The binding site on this bacterial ParB/Sulfiredoxin domain-containing protein posed a mixed chemical problem: exposed aromatic and aliphatic side chains lay among charges of both signs, so a partner had to cover nonpolar surface while accommodating the polar groups around it. Mutations were tried in a 92-residue minibinder, each variant being compared with the best design so far, termed the parent sequence. All structures and effects came from computational prediction, and none was measured.

Target sequence: MPVIDLAWHLDLPFWANGGKPFKVRPSAVAADRSRYPAQWERTMAADLRFALHARTRSTGQVVILDGIHRLLKASILGWPTVNVRLLTEADLDDIAIAAPR

Starting binder: SERKEYLKLLRVAERLLEKKIKKLSEEDDEEAEKVREYYKDILRFLEYLIRRMENGEDFEELKQIAKSFLEDLFDDNPGEAEEMAKIFENNQ

Co-folded model of the target and the binder:
């Protein structure tokens, strides 16, 4: 899966700052690693042998569900592709129609 | 149990994500729309993780995914996540 097609995820404020979610764009960690040492450490410790979890939107766009640290590491290292594991709509919508509310 | 502890944290994450999605839908901004749509995808994945973990299947695999996910949302500070879980339990 081409990293360039996934790079838009890196500009979304998904990561925590000081334990508060939805504050930090992964791209900001790459741009200023001294400000975000914990996220930088996790990024550099990420193991790119493991596939990222993803789904395909009806538009054909691939959306990363898990593995943003791996994606950022691949981007920093200049890798052209990452391995993804696609989850089906049935997996995500869950056959658990019977799941209690 | 360790499974119940992970489920508590994942449910906190679920509530925070739902709250953030709702807040973003109050904004009339193209960037907010992109972020909100991504968080909806993440919420679907989180609910999938919670259901699988509740069913008791593949706990060691699901645990590793949940750890990664919780690090994204709560950084190195699992005590903050645990504190928030207590707040939700007491206020729910």
């Amino acid at each position: 899966m081409p990293v360039i097609d996934l790079a838009w995820h890196l500009d979304l404020p998904f990561w925590a700052n000081g334990g508060k979610p939805f504050k930090v764009r992964p791209s900001a960690v790459a741009a200023d690693r001294s400000r975000y040492p914990a996220q930088w450490e996790r990024t550099m410790a990420a193991d790119l042998r493991f596939a990222l979890h993803a789904r395909t939107r009806s538009t054909g766009q691939v959306v990363i569900l898990d593995g943003i640290h791996r994606l950022l590491k691949a981007s920093i290292l200049g890798w052209p592709t990452v391995n993804v594991r696609l989850l089906t709509e049935a997996d995500l919508d869950d056959i658990a129609i019977a799941a209690p509310r | 149990s360790e499974r119940k502890e992970y489920l508590k944290l994942l449910r906190v994450a679920e509530r925070l994500l739902e709250k953030k999605i709702k807040k973003l839908s109050e904004e009339d901004d193209e960037e907010a729309e992109k972020v909100r749509e991504y968080y909806k995808d993440i919420l679907r994945f989180l609910e999938y993780l919670i259901r699988r973990m509740e069913n008791g299947e593949d706990f060691e695999e699901l645990k590793q995914i949940a750890k990664s996910f919780l690090e994204d949302l709560f950084d190195d500070n699992p005590g903050e996540a645990e504190e928030m879980a207590k707040i939700f339990e007491n206020n729910q």

The first variant carried Y38W in binder helix 2, where Tyr38 had packed against target Trp8, His9, Leu12, Phe14 and Val63 and hydrogen-bonded to the Ile64 backbone. Relative to the starting sequence, Y38W made a better predicted binder and was carried forward. Tryptophan kept the hydrogen bond and exchanged the contact with Trp8 for one with target Ile68. The larger indole probably filled this mostly nonpolar pocket more fully while still supplying a donor.

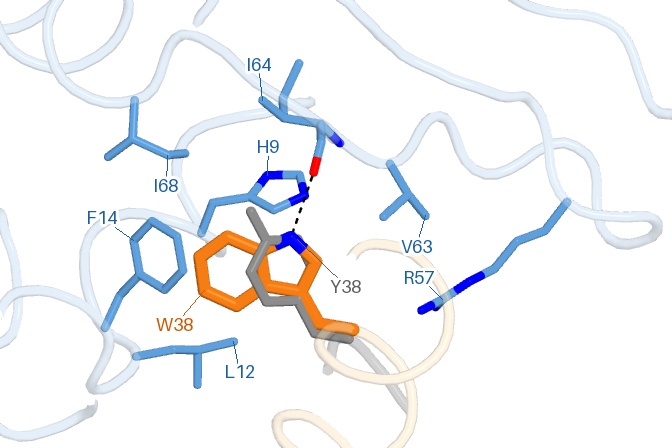
Y38W among target His9, Leu12, Phe14, Val63, Ile64 and Ile68, with the old side chain gray, the new one orange and target residues blue. In every panel, a dashed line is a polar contact in that particular model; the text goes by what most predictions agree on, which may be fewer bonds.

I87Q replaced a helix 4 isoleucine that had no steady target contact. This form was predicted to perform on a par with the parent sequence. Glutamine also stayed off the interface, which probably made the added polarity immaterial.

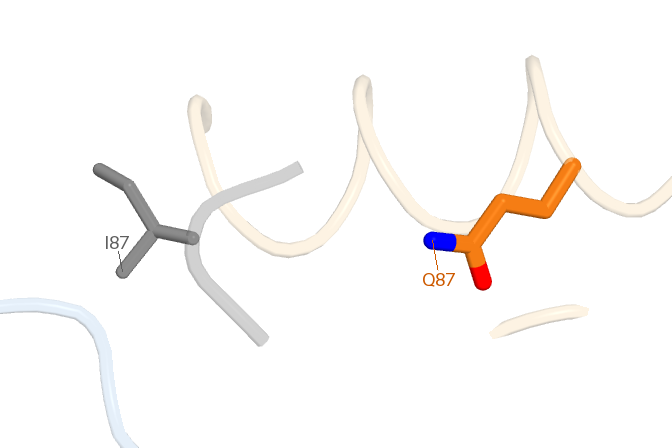
I87Q, with the old binder laid onto the new pose and no target residue close enough to draw.

F45Y added a hydroxyl to a helix 2 ring that lay against target His53, Leu65, Asp66 and Leu87. With F45Y in place, predicted binding stayed level. Tyrosine kept those contacts and hydrogen-bonded to His53, while binder Ile65 lost its packing on that histidine, so gain and loss may have cancelled. The parent sequence was retained.

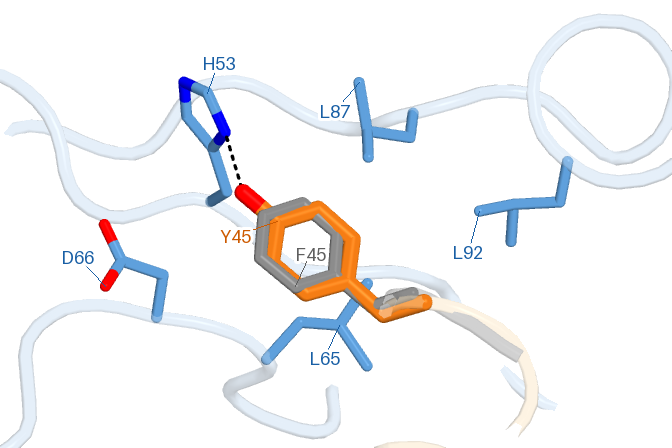
F45Y beside target His53, Leu65, Asp66, Leu87 and Leu92.

E37K/E71G altered Glu37 in helix 2, which grazed target Arg57, and Glu71 in helix 3, which packed on target Arg42. With this pair, the binder was expected to bind far less tightly. Lys37 still grazed Arg57, Gly71 made no steady contact, and the pose shifted, separating binder Trp38 from target His9. A positive charge near arginine or a helix-weakening glycine could each have contributed.

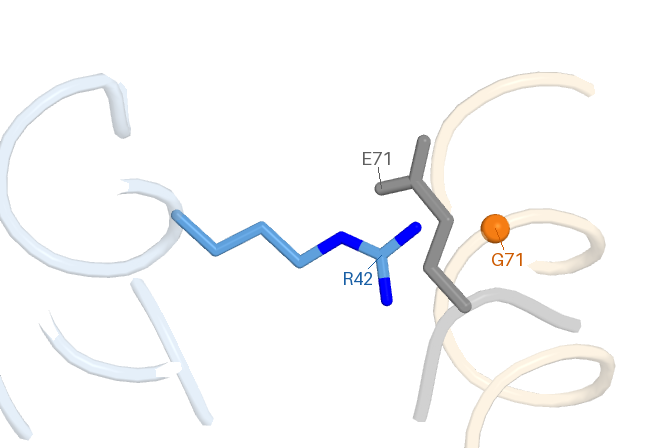
E71G near target Arg42.

L73I changed a helix 3 leucine that touched target Phe14, Pro21 and Phe22. The predicted comparison with the parent sequence showed equivalence, and the mutation was not kept. Isoleucine reached only Phe22, suggesting that the other two contacts were dispensable here.

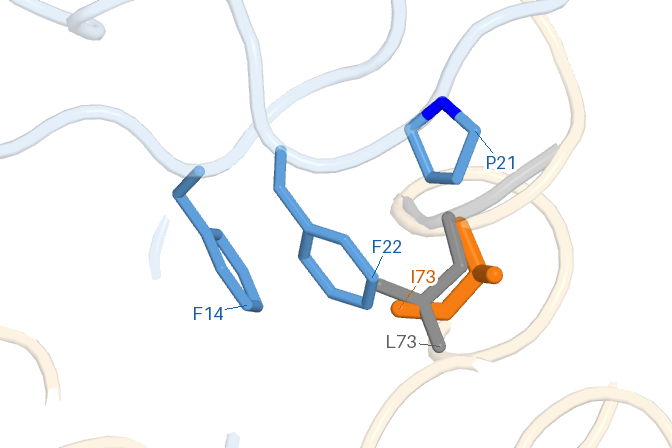
L73I beside target Phe14, Pro21 and Phe22.

F88I removed a helix 4 aromatic ring that made no lasting contact with the target. Relative to the parent sequence, it gave an equivalent predicted binder and was set aside. Isoleucine likewise stayed clear of the target.

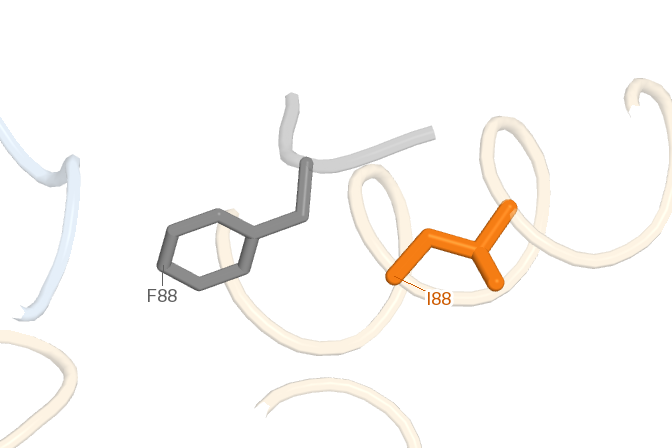
F88I, with the old binder superposed on the new pose and no target residue within drawing range.

Y39M/R51N changed two helix 2 residues. Tyr39 had hydrogen-bonded to the backbone of target Pro13 and packed on Phe14 and Phe22, while Arg51 had rested on target Ile95. This form was predicted to perform worse than the parent sequence. Both replacements kept the packing, but methionine could not make the hydrogen bond, and binder Leu17 and Leu73 left target Phe22. Loss of the tyrosine anchor was a plausible cause, although R51N was not tested separately.

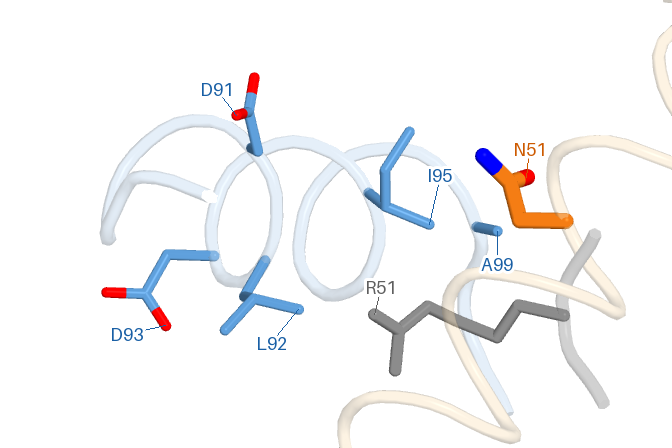
R51N near target Asp91, Leu92, Asp93 and Ile95.

L16Y/W38V replaced Leu16 in helix 1, which brushed target Pro21 and Phe22, and Trp38, which occupied the pocket by target Phe14. With both in place, predicted binding fell. Tyr16 made no steady contact. Val38 touched target Trp8, Phe14 and Val63 but lost His9, Leu12, Ile68 and the Ile64 hydrogen bond, and the pose shifted. Valine probably underfilled the pocket, though L16Y may have contributed.

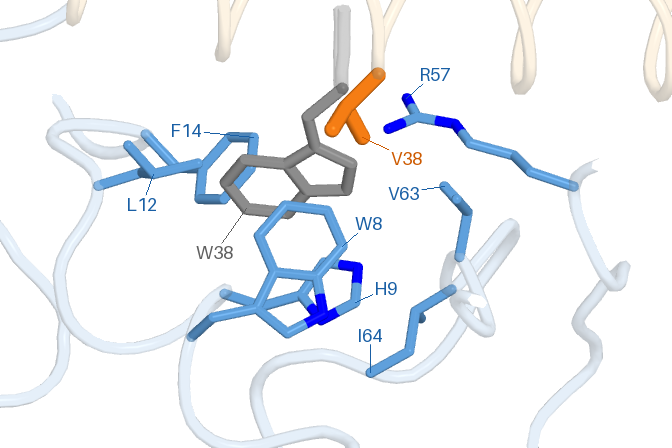
W38V among target Trp8, His9, Leu12, Phe14, Val63 and Ile64.

F74Y/F88W altered Phe74, a loop residue that only skimmed target Ala16, and the noncontacting Phe88. With these mutations, the binder was expected to bind less tightly. Neither new ring touched the target steadily, yet the pose moved and binder Tyr39 lost its hydrogen bond to target Pro13. Direct contacts did not explain the shift; altered packing within the binder was one possibility.

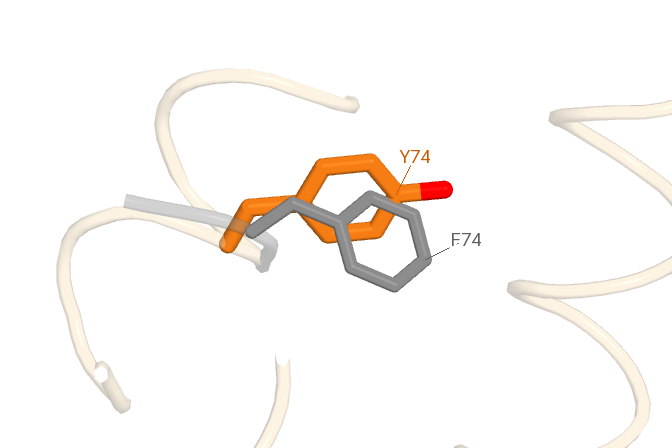
F74Y, with the old binder laid onto the new pose and no target residue near enough to draw.

E71D shortened the helix 3 glutamate that packed on target Arg42. Compared with the parent sequence, the variant was computed to be equivalent and was not adopted. Aspartate kept the charge but made only marginal contact with Arg42, suggesting that this side-chain packing contributed little.

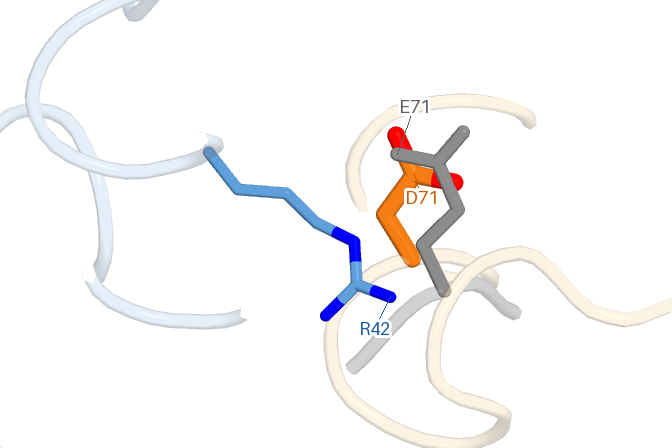
E71D near target Arg42.

W38I/F88Y replaced the pocket tryptophan, which had hydrogen-bonded to target Ile64, and the remote Phe88. Relative to the parent sequence, the pair made a poorer predicted binder. Tyr88 stayed off the interface, while Ile38, like valine, reached only target Trp8, Phe14 and Val63, and the pose shifted. Neither substitution at position 38 was tested alone, but together they suggested that a branched aliphatic group could not stand in for a large ring bearing a donor.

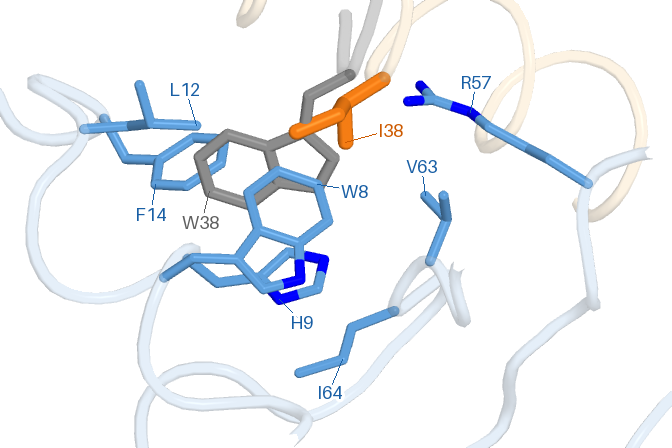
W38I among target Trp8, His9, Leu12, Phe14, Val63 and Ile64.

E31Q neutralized a helix 2 glutamate that packed on target Leu12 and formed a salt bridge with Arg25. The E31Q form was predicted to match the parent sequence, which was retained. Glutamine only brushed target Asp11, Leu12 and Arg25, while binder Lys34 gained packing on target Trp8 and Leu12. The salt bridge was probably either weak or compensated.

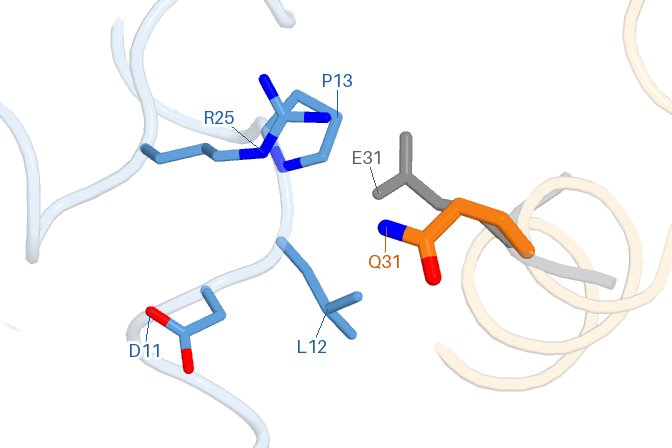
E31Q near target Asp11, Leu12, Pro13 and Arg25.

N91E introduced a charge in helix 4, where Asn91 had no steady target contact. With N91E in place, predicted binding held level, and the mutation was dropped. Glutamate also found no partner on the target.

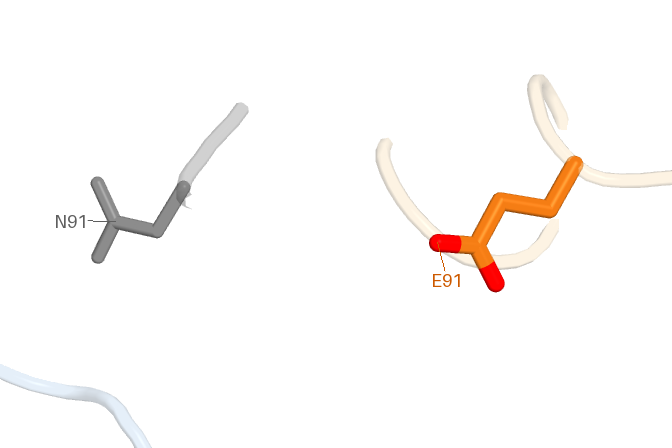
N91E, with the old binder superposed on the new pose and no target residue close enough to draw.

I87V trimmed the noncontacting Ile87 of helix 4. The binder was expected to bind just as tightly, and the parent sequence stood. Valine, like glutamine before it, remained away from the target, consistent with a tolerant position.

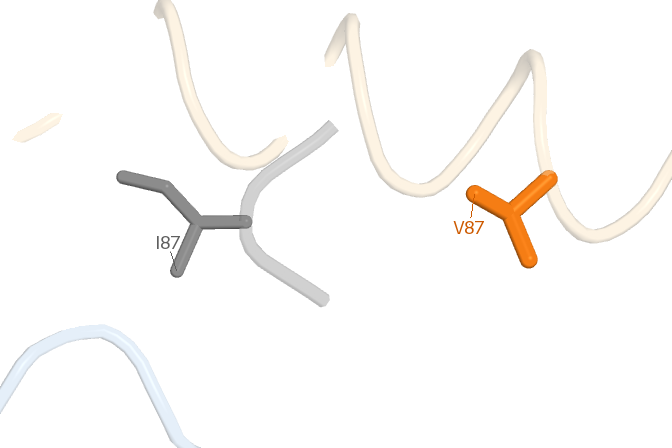
I87V, with the old binder laid onto the new pose and no target residue within drawing range.

D41P replaced a helix 2 aspartate that formed salt bridges with target Arg55 and Arg57 and packed on Arg55 and Val63. The prediction placed this variant far below the parent sequence. No reliable pose emerged, so new contacts could not be assigned. Proline removed the charge and probably also distorted the main contact helix, and the two effects could not be separated.

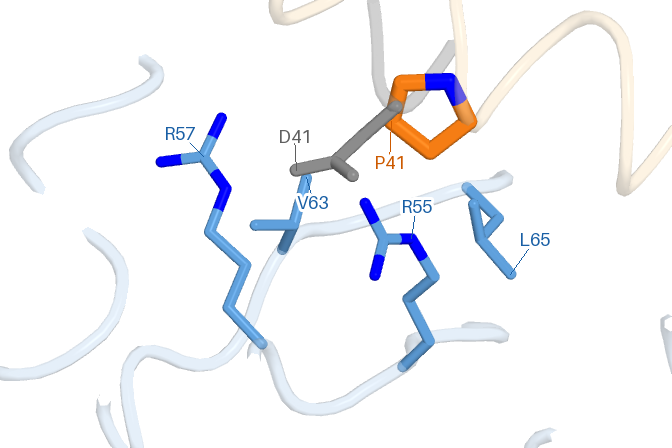
D41P with target Arg55, Arg57, Val63 and Leu65.

E71S/D72N removed two adjacent acids from helix 3. Glu71 had packed on target Arg42. Asp72 had packed on target Phe14 and Trp15, hydrogen-bonded to Trp15 and His69, and made a backbone hydrogen bond with Ala16, while lying near the like-charged Asp66. Relative to the parent sequence, the pair made a better predicted binder and was carried forward. Asn72 preserved the packing and hydrogen bonds without the charge, and the backbones of binder Ser71 and Phe74 hydrogen-bonded to target Arg42. Relieved repulsion and these new bonds were both plausible causes, but neither mutation was tested alone.

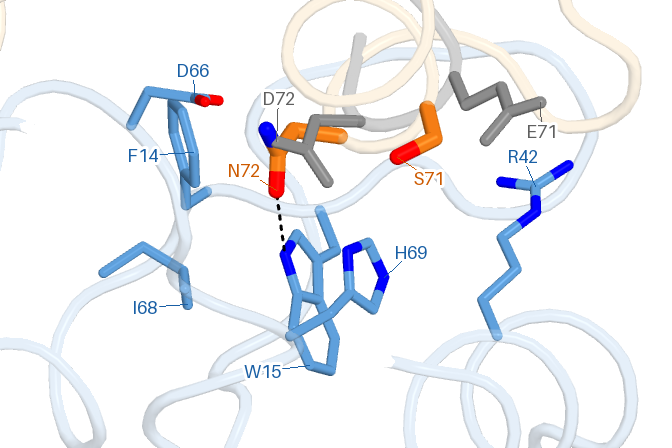
E71S/D72N among target Phe14, Trp15, Arg42, Asp66 and His69.

K20E/E83K reversed the charges of Lys20 in helix 1, which packed on target Phe22, and Glu83 in helix 4, which had no steady contact. This form was predicted to perform on a par with the new parent sequence and was not kept. Glu20 still lay on Phe22 and Lys83 stayed off the target, suggesting that the ring contact relied on methylene groups more than on charge.

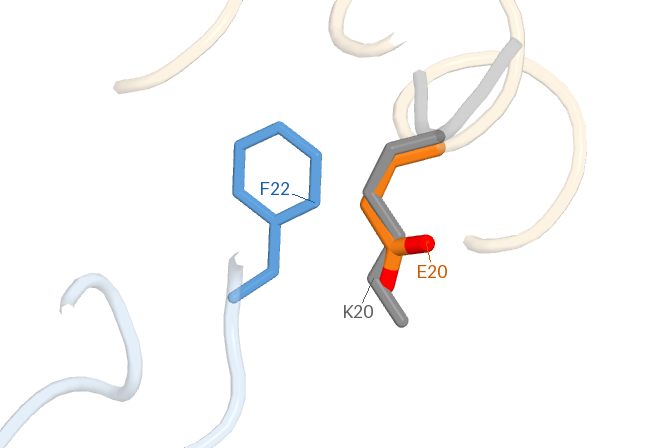
K20E beside target Phe22.

V35I enlarged a helix 2 valine that touched target Leu12 and Pro13. With V35I in place, predicted binding was essentially unchanged, and valine was retained. Isoleucine contacted only Pro13, so the extra carbon apparently added no useful packing.

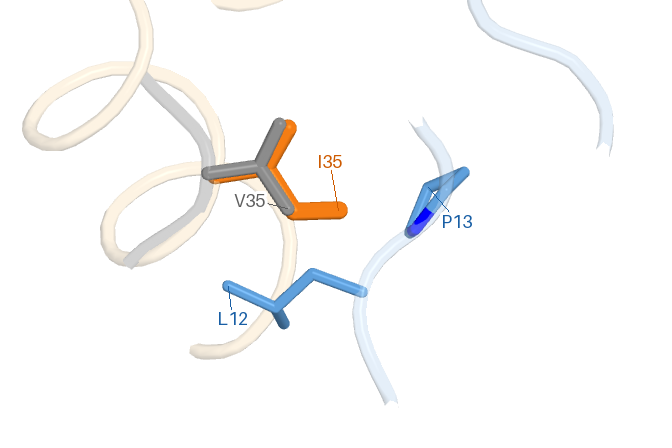
V35I beside target Leu12 and Pro13.

F45V/D75E changed Phe45, which covered target His53, Leu65, Asp66 and Leu87, and the loop residue Asp75, which hydrogen-bonded to the backbones of target Gly18 and Gly19 and, through its own backbone, to Arg42. With this pair, the binder was expected to bind far less tightly. Val45 reached only Leu87, Glu75 traded the glycine bonds for a salt bridge with Arg42, and the pose shifted. Since tyrosine had been tolerated at position 45, losing the ring was a likely cause, though the lost loop bonds may also have mattered.

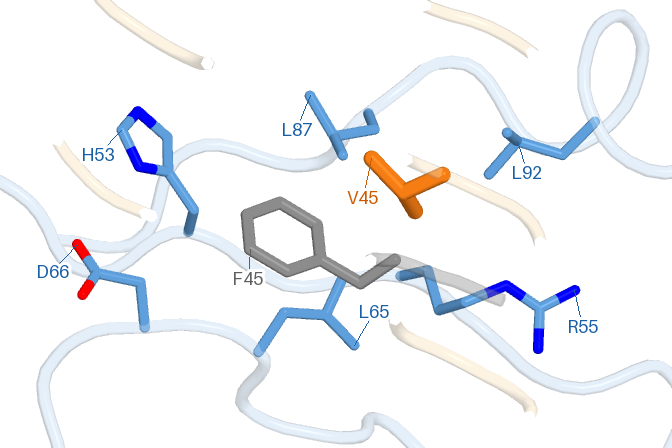
F45V near target His53, Leu65, Asp66, Leu87 and Leu92.

The best design overall was Y38W/E71S/D72N, which had a confidently modelled interface and was predicted to bind better than the starting binder.

Final binder: SERKEYLKLLRVAERLLEKKIKKLSEEDDEEAEKVREWYKDILRFLEYLIRRMENGEDFEELKQIAKSFLSNLFDDNPGEAEEMAKIFENNQ

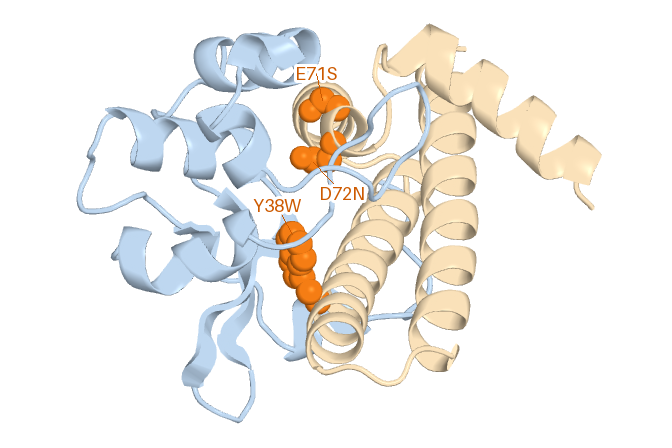
The final complex, with the target pale blue, the binder pale orange and the side chains that differ from the start as orange spheres.

The predictions favored an interface carried by binder helix 2 and supported by the end of helix 3. Position 38 was best served by tryptophan, filling the pocket by target Leu12, Phe14 and Ile68 and hydrogen-bonding to Ile64. The models also supported tyrosine at 39 for the target Pro13 backbone, aspartate at 41 facing target Arg55 and Arg57, and phenylalanine or tyrosine at 45 over target His53 and Leu65. Neutral polar residues were favored as a pair at 71 and 72, near target Arg42 and Asp66.

Binder positions 20, 31, 35 and 73 tolerated the substitutions tried, as did helix 4 in single mutations. The predictions argued most strongly against proline within helix 2. On the less direct evidence of paired mutations, they also disfavored smaller aliphatic residues at 38, 39 or 45, lysine at 37 combined with glycine at 71, and enlarging the rings at 74 and 88 together.